# A nanobody against the PRC barrel of RimM

A leucine sits at the very tip of the target chain, ending a tail of prolines and aspartates with a hydrophobic side chain. The target is the PRC barrel domain of ribosome maturation factor RimM from *Methylobacterium nodulans*. All structures and binding outcomes here were computed, not measured.

Target sequence: DEDEFFSADLIGLAVVDAAGTRLGTIRAVPNYGGGDLLEIEPTGGGAAALLPFTRAFVPKVDIAAREVTIDPPDDL

Starting nanobody: QLQLVESGGGLVQAGGSMRLSCAASGTISSYAVGWHRQAPGKQRELVAKIFIESASYDDSVKGRFTISRDNTKNTVYLQMNSLKVEDTAVYYCAARVLVNGDDLYWGQGTQVTVSS

Modelled complex:
């Protein structure tokens, strides 16, 4: 299935936003009962960030380019 | 329970600058954090947000306001330059963790008044 990704395929991929800003790298794809999450290690260090692995928050995954594009929430 | 406290507001002349701080009671590095404002008689509106180092802005403040964070101090900042009378509002910070429960936390706000 074209839209299905195994966690091993995602680990190590670069994380960018829509403007092309490099945010970090996927370190793990945990699931604590609410669905898969991207655990993102920030480029500058510090605590990892978690982002739900959904089409809304992760509109593009490019395995060949080793990159995912995220769209952080608008509804703060 | 995360608590957020805004500070740095006050009275400033049009054209001036001001920096707001949003201090969190705990680790905020994994949160999406935004600044909202509410002018008298208007609905609360998001003016800036940050997730990791990804920042974005409402068009009305783009180029004048800068959101930033210092994770070692659990603090998010809003640098406001070239202030206009229409920037007068109560400014609120909000923080959201996006997993399990989808919790959203608000500060109590800080007043910014821009005089001509």
């Amino acid at each position: 299935d074209e839209d299905e990704f195994f966690s091993a395929d995602l680990i190590g991929l670069a994380v960018v936003d829509a403007a092309g800003t490099r945010l970090g790298t996927i370190r793990a794809v945990p699931n604590y009962g609410g669905g898969d999450l991207l655990e993102i290690e920030p480029t500058g260090g510090g605590a990892a960030a978690l982002l739900p692995f959904t089409r809304a928050f992760v509109p593009k995954v490019d395995i060949a380019a080793r990159e995912v594009t995220i769209d952080p929430p608008d509804d703060l | 329970q995360l608590q957020l406290v805004e500070s740095g507001g006050g009275l400033v002349q049009a054209g001036g600058s001001m920096r707001l701080s949003c201090a969190a009671s705990g680790t905020i590095s994994s949160y999406a954090v935004g600044w909202h404002r509410q002018a008298p008689g208007k609905q609360r509106e998001l003016v800036a947000k940050i997730f990791i180092e990804s920042a974005s802005y409402d068009d009305s403040v783009k180029g004048r306001f800068t959101i930033s964070r210092d994770n070692t101090k659990n603090t998010v900042y809003l640098q406001m330059n070239s202030l206009k009378v229409e920037d007068t509002a109560v400014y609120y910070c909000a923080a959201r963790v996006l997993v399990n429960g989808d919790d959203l936390y608000w500060g109590q706000g800080t007043q910014v008044t821009v005089s001509s």

Numbering runs sequentially along each chain, without an antibody scheme. In the starting model, the binder's CDR2 loop lay against hydrophobic target residues including Leu23, Ile40 and Ile70, while CDR3 reached Leu50 and the tail ending in Leu76.

## CDR2 and the barrel surface

Round 1 changed binder serine 54 to isoleucine, and the variant ranked lower than the start. Ser54 had hydrogen-bonded to target Asp17, whereas isoleucine made only nonpolar contacts, with Leu23, Ile70 and Pro72. That packing probably could not repay the loss of a hydroxyl beside the carboxylate, and serine stayed.

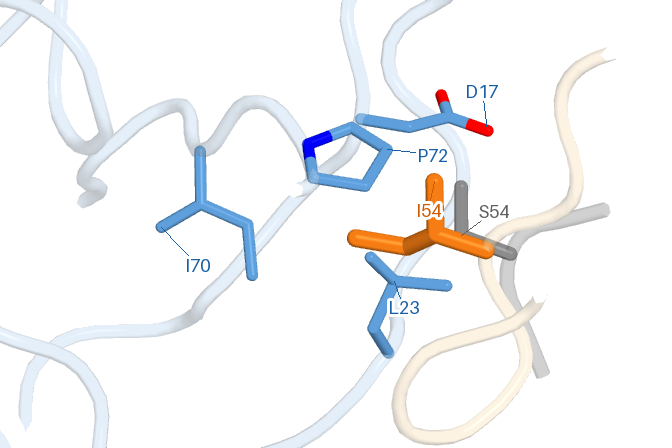
Serine 54 to isoleucine, with the old side chain gray, the new one orange, and target Asp17, Leu23, Ile70 and Pro72 blue. Throughout, dashed lines are the polar contacts of just the one model drawn; some don't hold up in repeat predictions, and the text doesn't count them.

## Around target Pro73

Round 2 swapped alanine 32 to threonine in CDR1, and the predicted effect was strongly positive. Alanine had only grazed target Pro73 and Leu76; threonine hydrogen-bonded to the Pro73 backbone, which binder Lys49 released. Binder Ser29 and Ser30 also gained bonds to the backbone of target Ala48 and Leu50, suggesting that the whole loop was better seated. This became the running best.

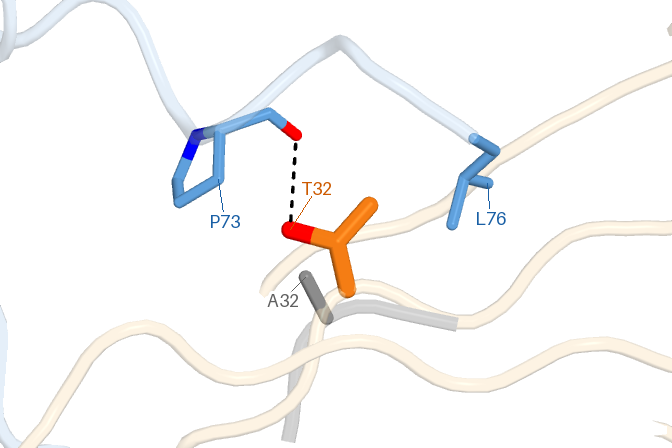
Alanine 32 to threonine, beside target Pro73 and Leu76.

With leucine 98 to valine in CDR3, round 3 was predicted to bind better. Valine kept leucine's contacts with target Phe57 and Pro73 and added Pro52, so the shorter side chain may have fitted more neatly among these rings. The swap was carried forward.

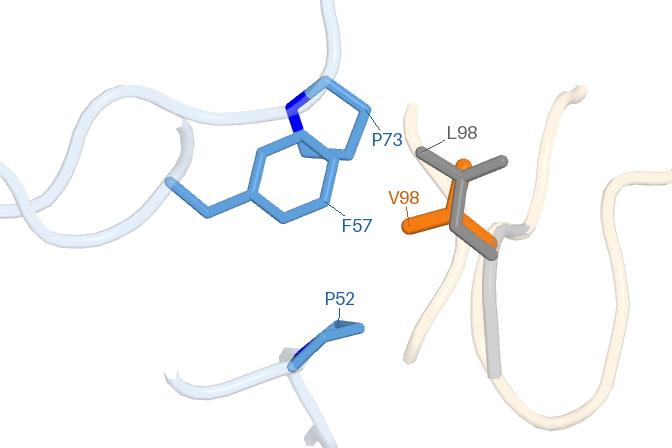
Leucine 98 to valine, among target Pro52, Phe57 and Pro73.

## The target backbone from Ala47 to Leu50

Round 4 paired serine 29 to tyrosine with serine 30 to methionine and ranked far lower. The larger CDR1 side chains touched target Leu50, and tyrosine also Ala48, but the serines' hydrogen bonds to the target backbone vanished, as did that of binder Thr32. Those losses plausibly outweighed the packing, though neither swap was tested alone. Both were dropped.

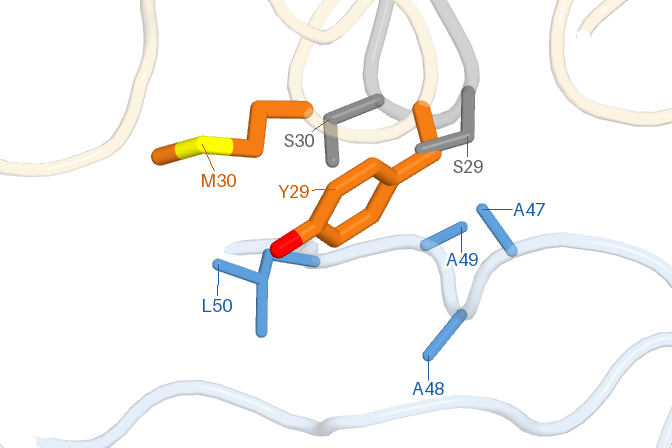
Serine 29 to tyrosine and serine 30 to methionine, along target Ala47, Ala48, Ala49 and Leu50.

Glycine 101 to proline, in round 5, was disfavored by the calculation. Neither residue made lasting contact with the target from this CDR3 position, yet CDR1 rearranged, losing its bonds to target Ala48 and Leu50 and gaining one to Ala47. Proline's restricted backbone may have acted indirectly. Glycine remained.

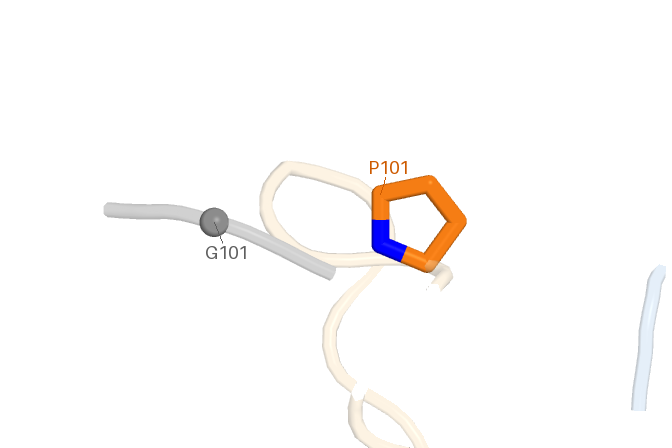
Glycine 101 to proline, with the old binder laid onto the new pose and no target residue near enough to draw.

## The hydrophobic face and the tail

Round 6 combined isoleucine 52 to leucine in CDR2 with valine 97 to asparagine in CDR3; it ranked higher and became the running best. Leu52 retained target Leu23, Ile40 and Ala49 and added Pro42, while position 97 had no persistent contact before or after. Binder Ala94 gained target Leu76, but binder Thr32 lost its bond to Pro73. This round alone could not assign the credit.

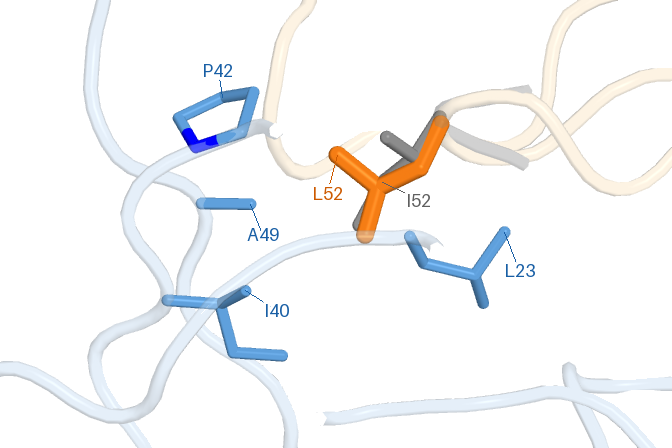
Isoleucine 52 to leucine, against target Leu23, Ile40, Pro42 and Ala49.

In round 7, leucine 104 to tyrosine left the ranking about unchanged. In CDR3, leucine had merely brushed target Leu76, and tyrosine rested against it. The fuller contact brought no predicted advantage and was not adopted.

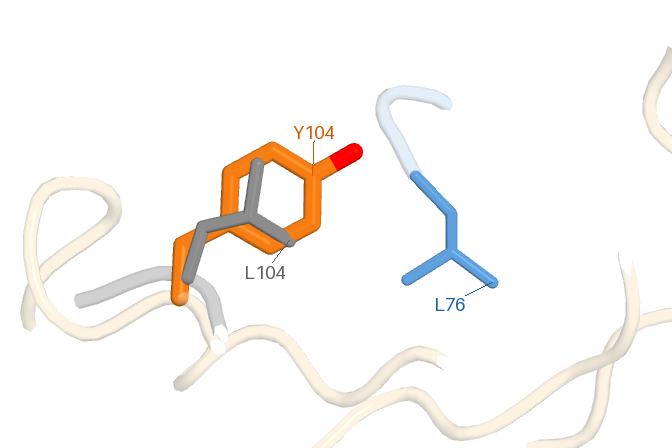
Leucine 104 to tyrosine, next to target Leu76.

Round 8 changed phenylalanine 51 to valine in CDR2, with a negative predicted effect. The ring had spanned target Leu51, Ile70 and Pro72, but valine reached only Pro72, and neighboring binder Leu52 lost Ile40 and Ala49. Valine seemed too small to cover this patch, and phenylalanine was retained.

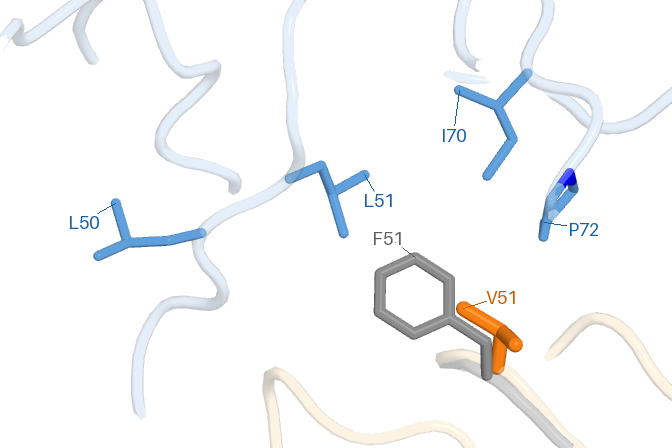
Phenylalanine 51 to valine, with target Leu50, Leu51, Ile70 and Pro72.

Threonine 32 to leucine and valine 98 to tryptophan came together in round 9, and the variant was predicted to bind worse. Leu32 added target Pro73 to its Leu76 contact, and Trp98 added Pro52 to Leu51 and Pro73. However, binder Ser29 and Ser30 lost their bonds to the target backbone. Bulk at either position may have displaced CDR1; neither swap was kept.

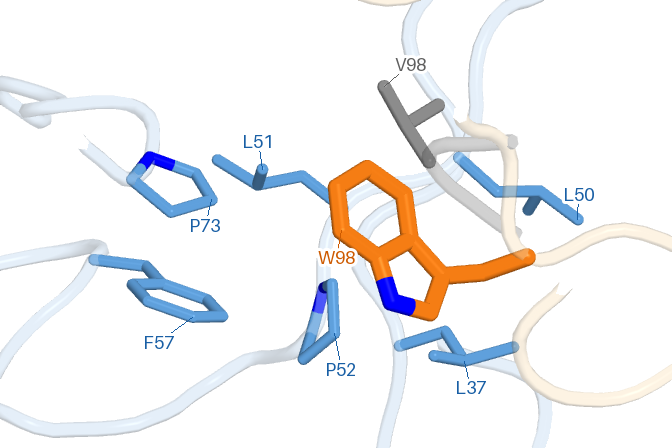
Valine 98 to tryptophan, with the old binder laid onto the new pose, near target Leu51, Pro52, Phe57 and Pro73.

Round 10, alanine 94 to valine, made no clear difference to the prediction. Either residue at this CDR3 position touched target Leu76, although with valine the binder's framework His36 no longer packed against it. Alanine stayed.

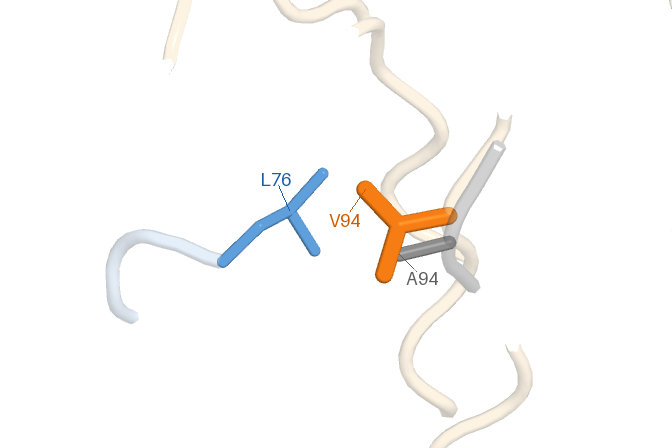
Alanine 94 to valine, beside target Leu76.

Round 11 joined threonine 32 to isoleucine with arginine 96 to proline, and the calculation disfavored the pair. Position 32 moved from target Leu76 to Phe57 and Pro72, while position 96 in CDR3 traded Asp75 for a faint touch on Phe57. The binder shifted, and CDR1 exchanged its hydrogen bonds for different ones. Added bulk, a stiffer backbone or lost positive charge near the acidic tail could each have contributed. The running best stood.

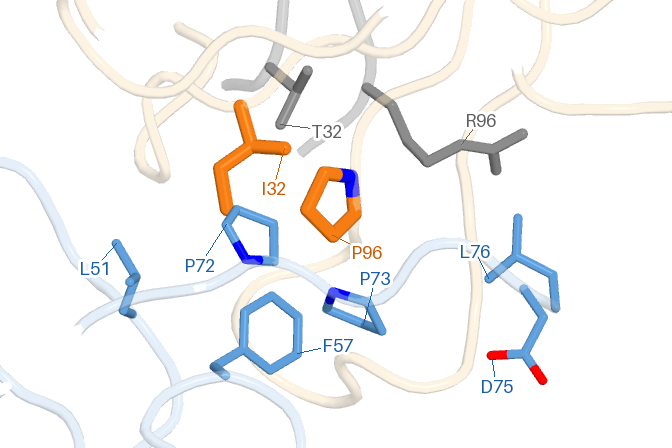
Threonine 32 to isoleucine and arginine 96 to proline, near target Phe57, Pro72, Asp75 and Leu76.

After leucine 52 to tryptophan in round 12, the design ranked far lower and was discarded. Tryptophan met the same target residues as leucine: Leu23, Ile40, Pro42 and Ala49. Accommodating its large ring apparently disturbed other contacts, since binder Ser29 and Ser30 lost their hydrogen bonds and binder Phe51 left target Leu51.

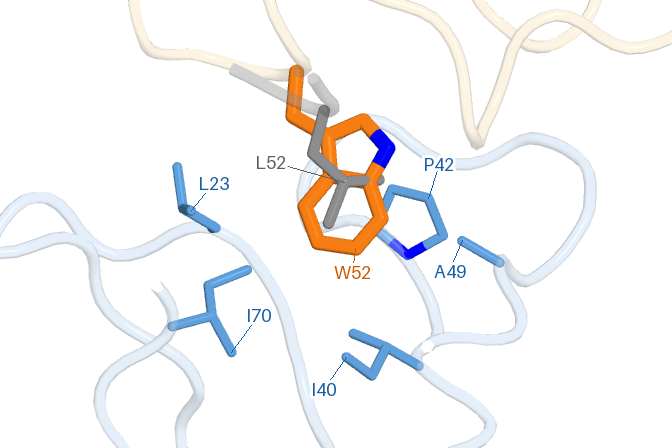
Leucine 52 to tryptophan, against target Leu23, Ile40, Pro42, Ala49 and Ile70.

Round 13 returned leucine 52 to isoleucine, and the predicted effect was neutral. Isoleucine gave up target Pro42 but held Leu23, Ile40 and Ala49. Leucine stayed, yet the tie suggested that binder Asn97 mattered more in round 6, for reasons the contacts did not explain.

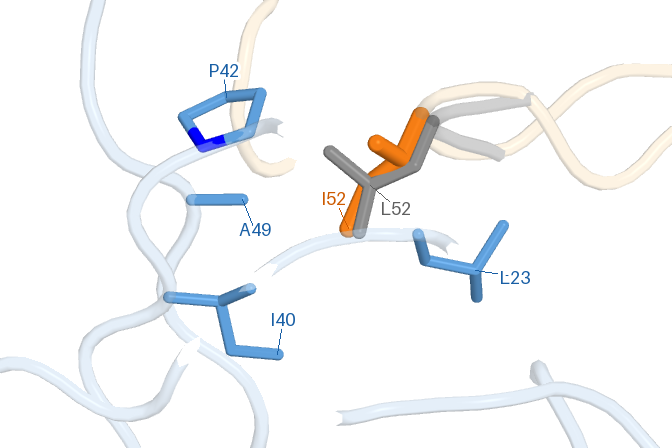
Leucine 52 to isoleucine, with target Leu23, Ile40, Pro42 and Ala49.

## The CDR1 and CDR3 edges of the interface

Serine 29 to methionine, in round 14, ranked about level with the running best. Methionine kept target Ala47 and Ala49, lost the bond to Ala48 and took over the Pro42 contact from binder Leu52. Packing may have offset the missing bond, which was evidently dispensable here. Serine was retained.

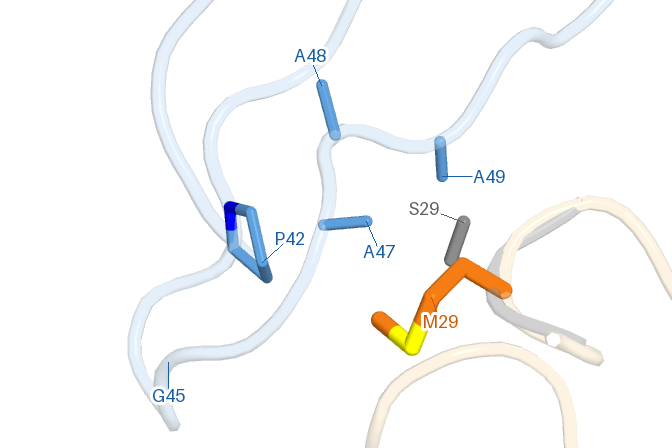
Serine 29 to methionine, near target Pro42, Ala47, Ala48 and Ala49.

Round 15 swapped alanine 95 to tryptophan in CDR3, and the variant was predicted to bind worse. Both residues only grazed target Leu76, so the large ring added no real contact, while binder Ser29 lost its bond to target Ala48. That loss had been tolerated in round 14, so the contacts gave at best a partial explanation; crowding within the binder may also have contributed. Alanine stayed.

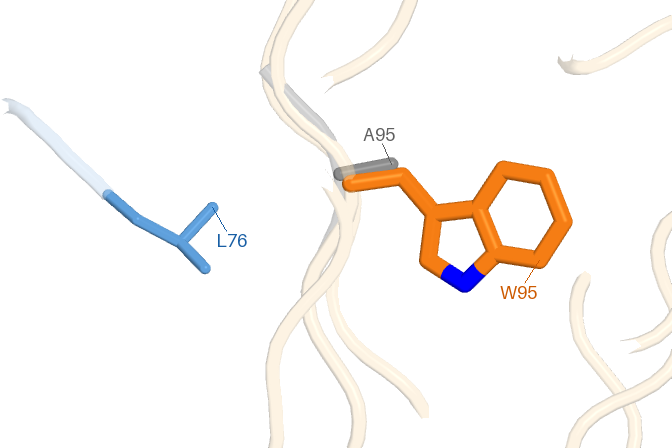
Alanine 95 to tryptophan, near target Leu76.

Round 16 changed threonine 32 to serine, and predicted binding was about the same. Threonine had leaned on target Leu76, while serine only skimmed it and Pro73. Given alanine's earlier showing at this position, a small side chain with a hydroxyl may have been what counted, although neither residue bonded to the target at this stage. Threonine remained.

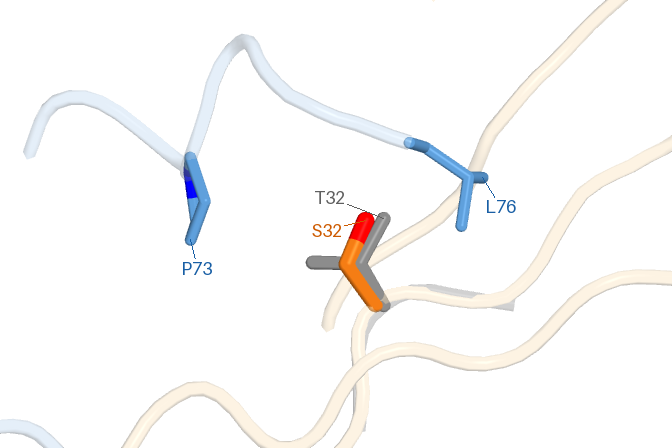
Threonine 32 to serine, beside target Pro73 and Leu76.

## The interface as a whole

The overall best came from round 6 and ranked far higher than the start, with a confidently predicted interface. It carried alanine 32 to threonine, isoleucine 52 to leucine, valine 97 to asparagine and leucine 98 to valine.

Its sequence: QLQLVESGGGLVQAGGSMRLSCAASGTISSYTVGWHRQAPGKQRELVAKIFLESASYDDSVKGRFTISRDNTKNTVYLQMNSLKVEDTAVYYCAARNVVNGDDLYWGQGTQVTVSS

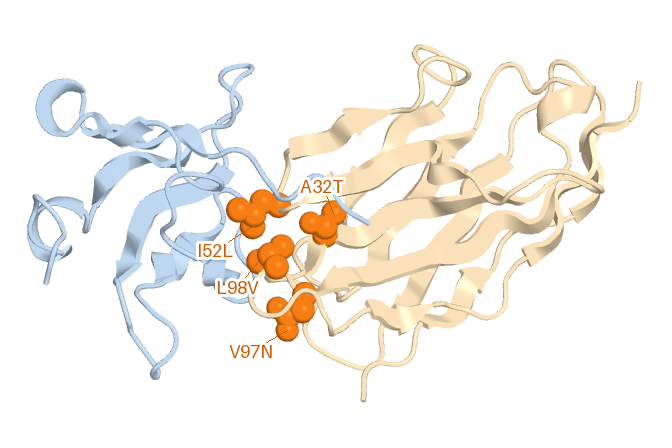
The whole final complex, with the target pale blue, the binder pale orange and side chains that differ from the start as orange spheres.

The predictions favor a hydrophobic center bordered by small polar side chains. In the binder, that means phenylalanine at 51 over target Leu51, Ile70 and Pro72, leucine or isoleucine at 52 against target Leu23 and Ile40, and a compact valine at 98 beside target Pro73, with binder Asn97 next to the valine. At the border, they favor binder Ser54 facing target Asp17, threonine or serine at 32, and Ser29 and Ser30 along the target backbone, though 29 also accepts methionine.

Extra bulk at binder positions 94 and 104, around target Leu76, brings no predicted gain. The calculations disfavor valine at 51, isoleucine at 54, proline at 101 and tryptophan at 52 or 95, along with the paired swaps that enlarged CDR1 residues. Many of these variants lost CDR1's hydrogen bonds to the target backbone, even when the swap lay in another loop, so the predictions favor side chains that fill their own site without unseating that loop.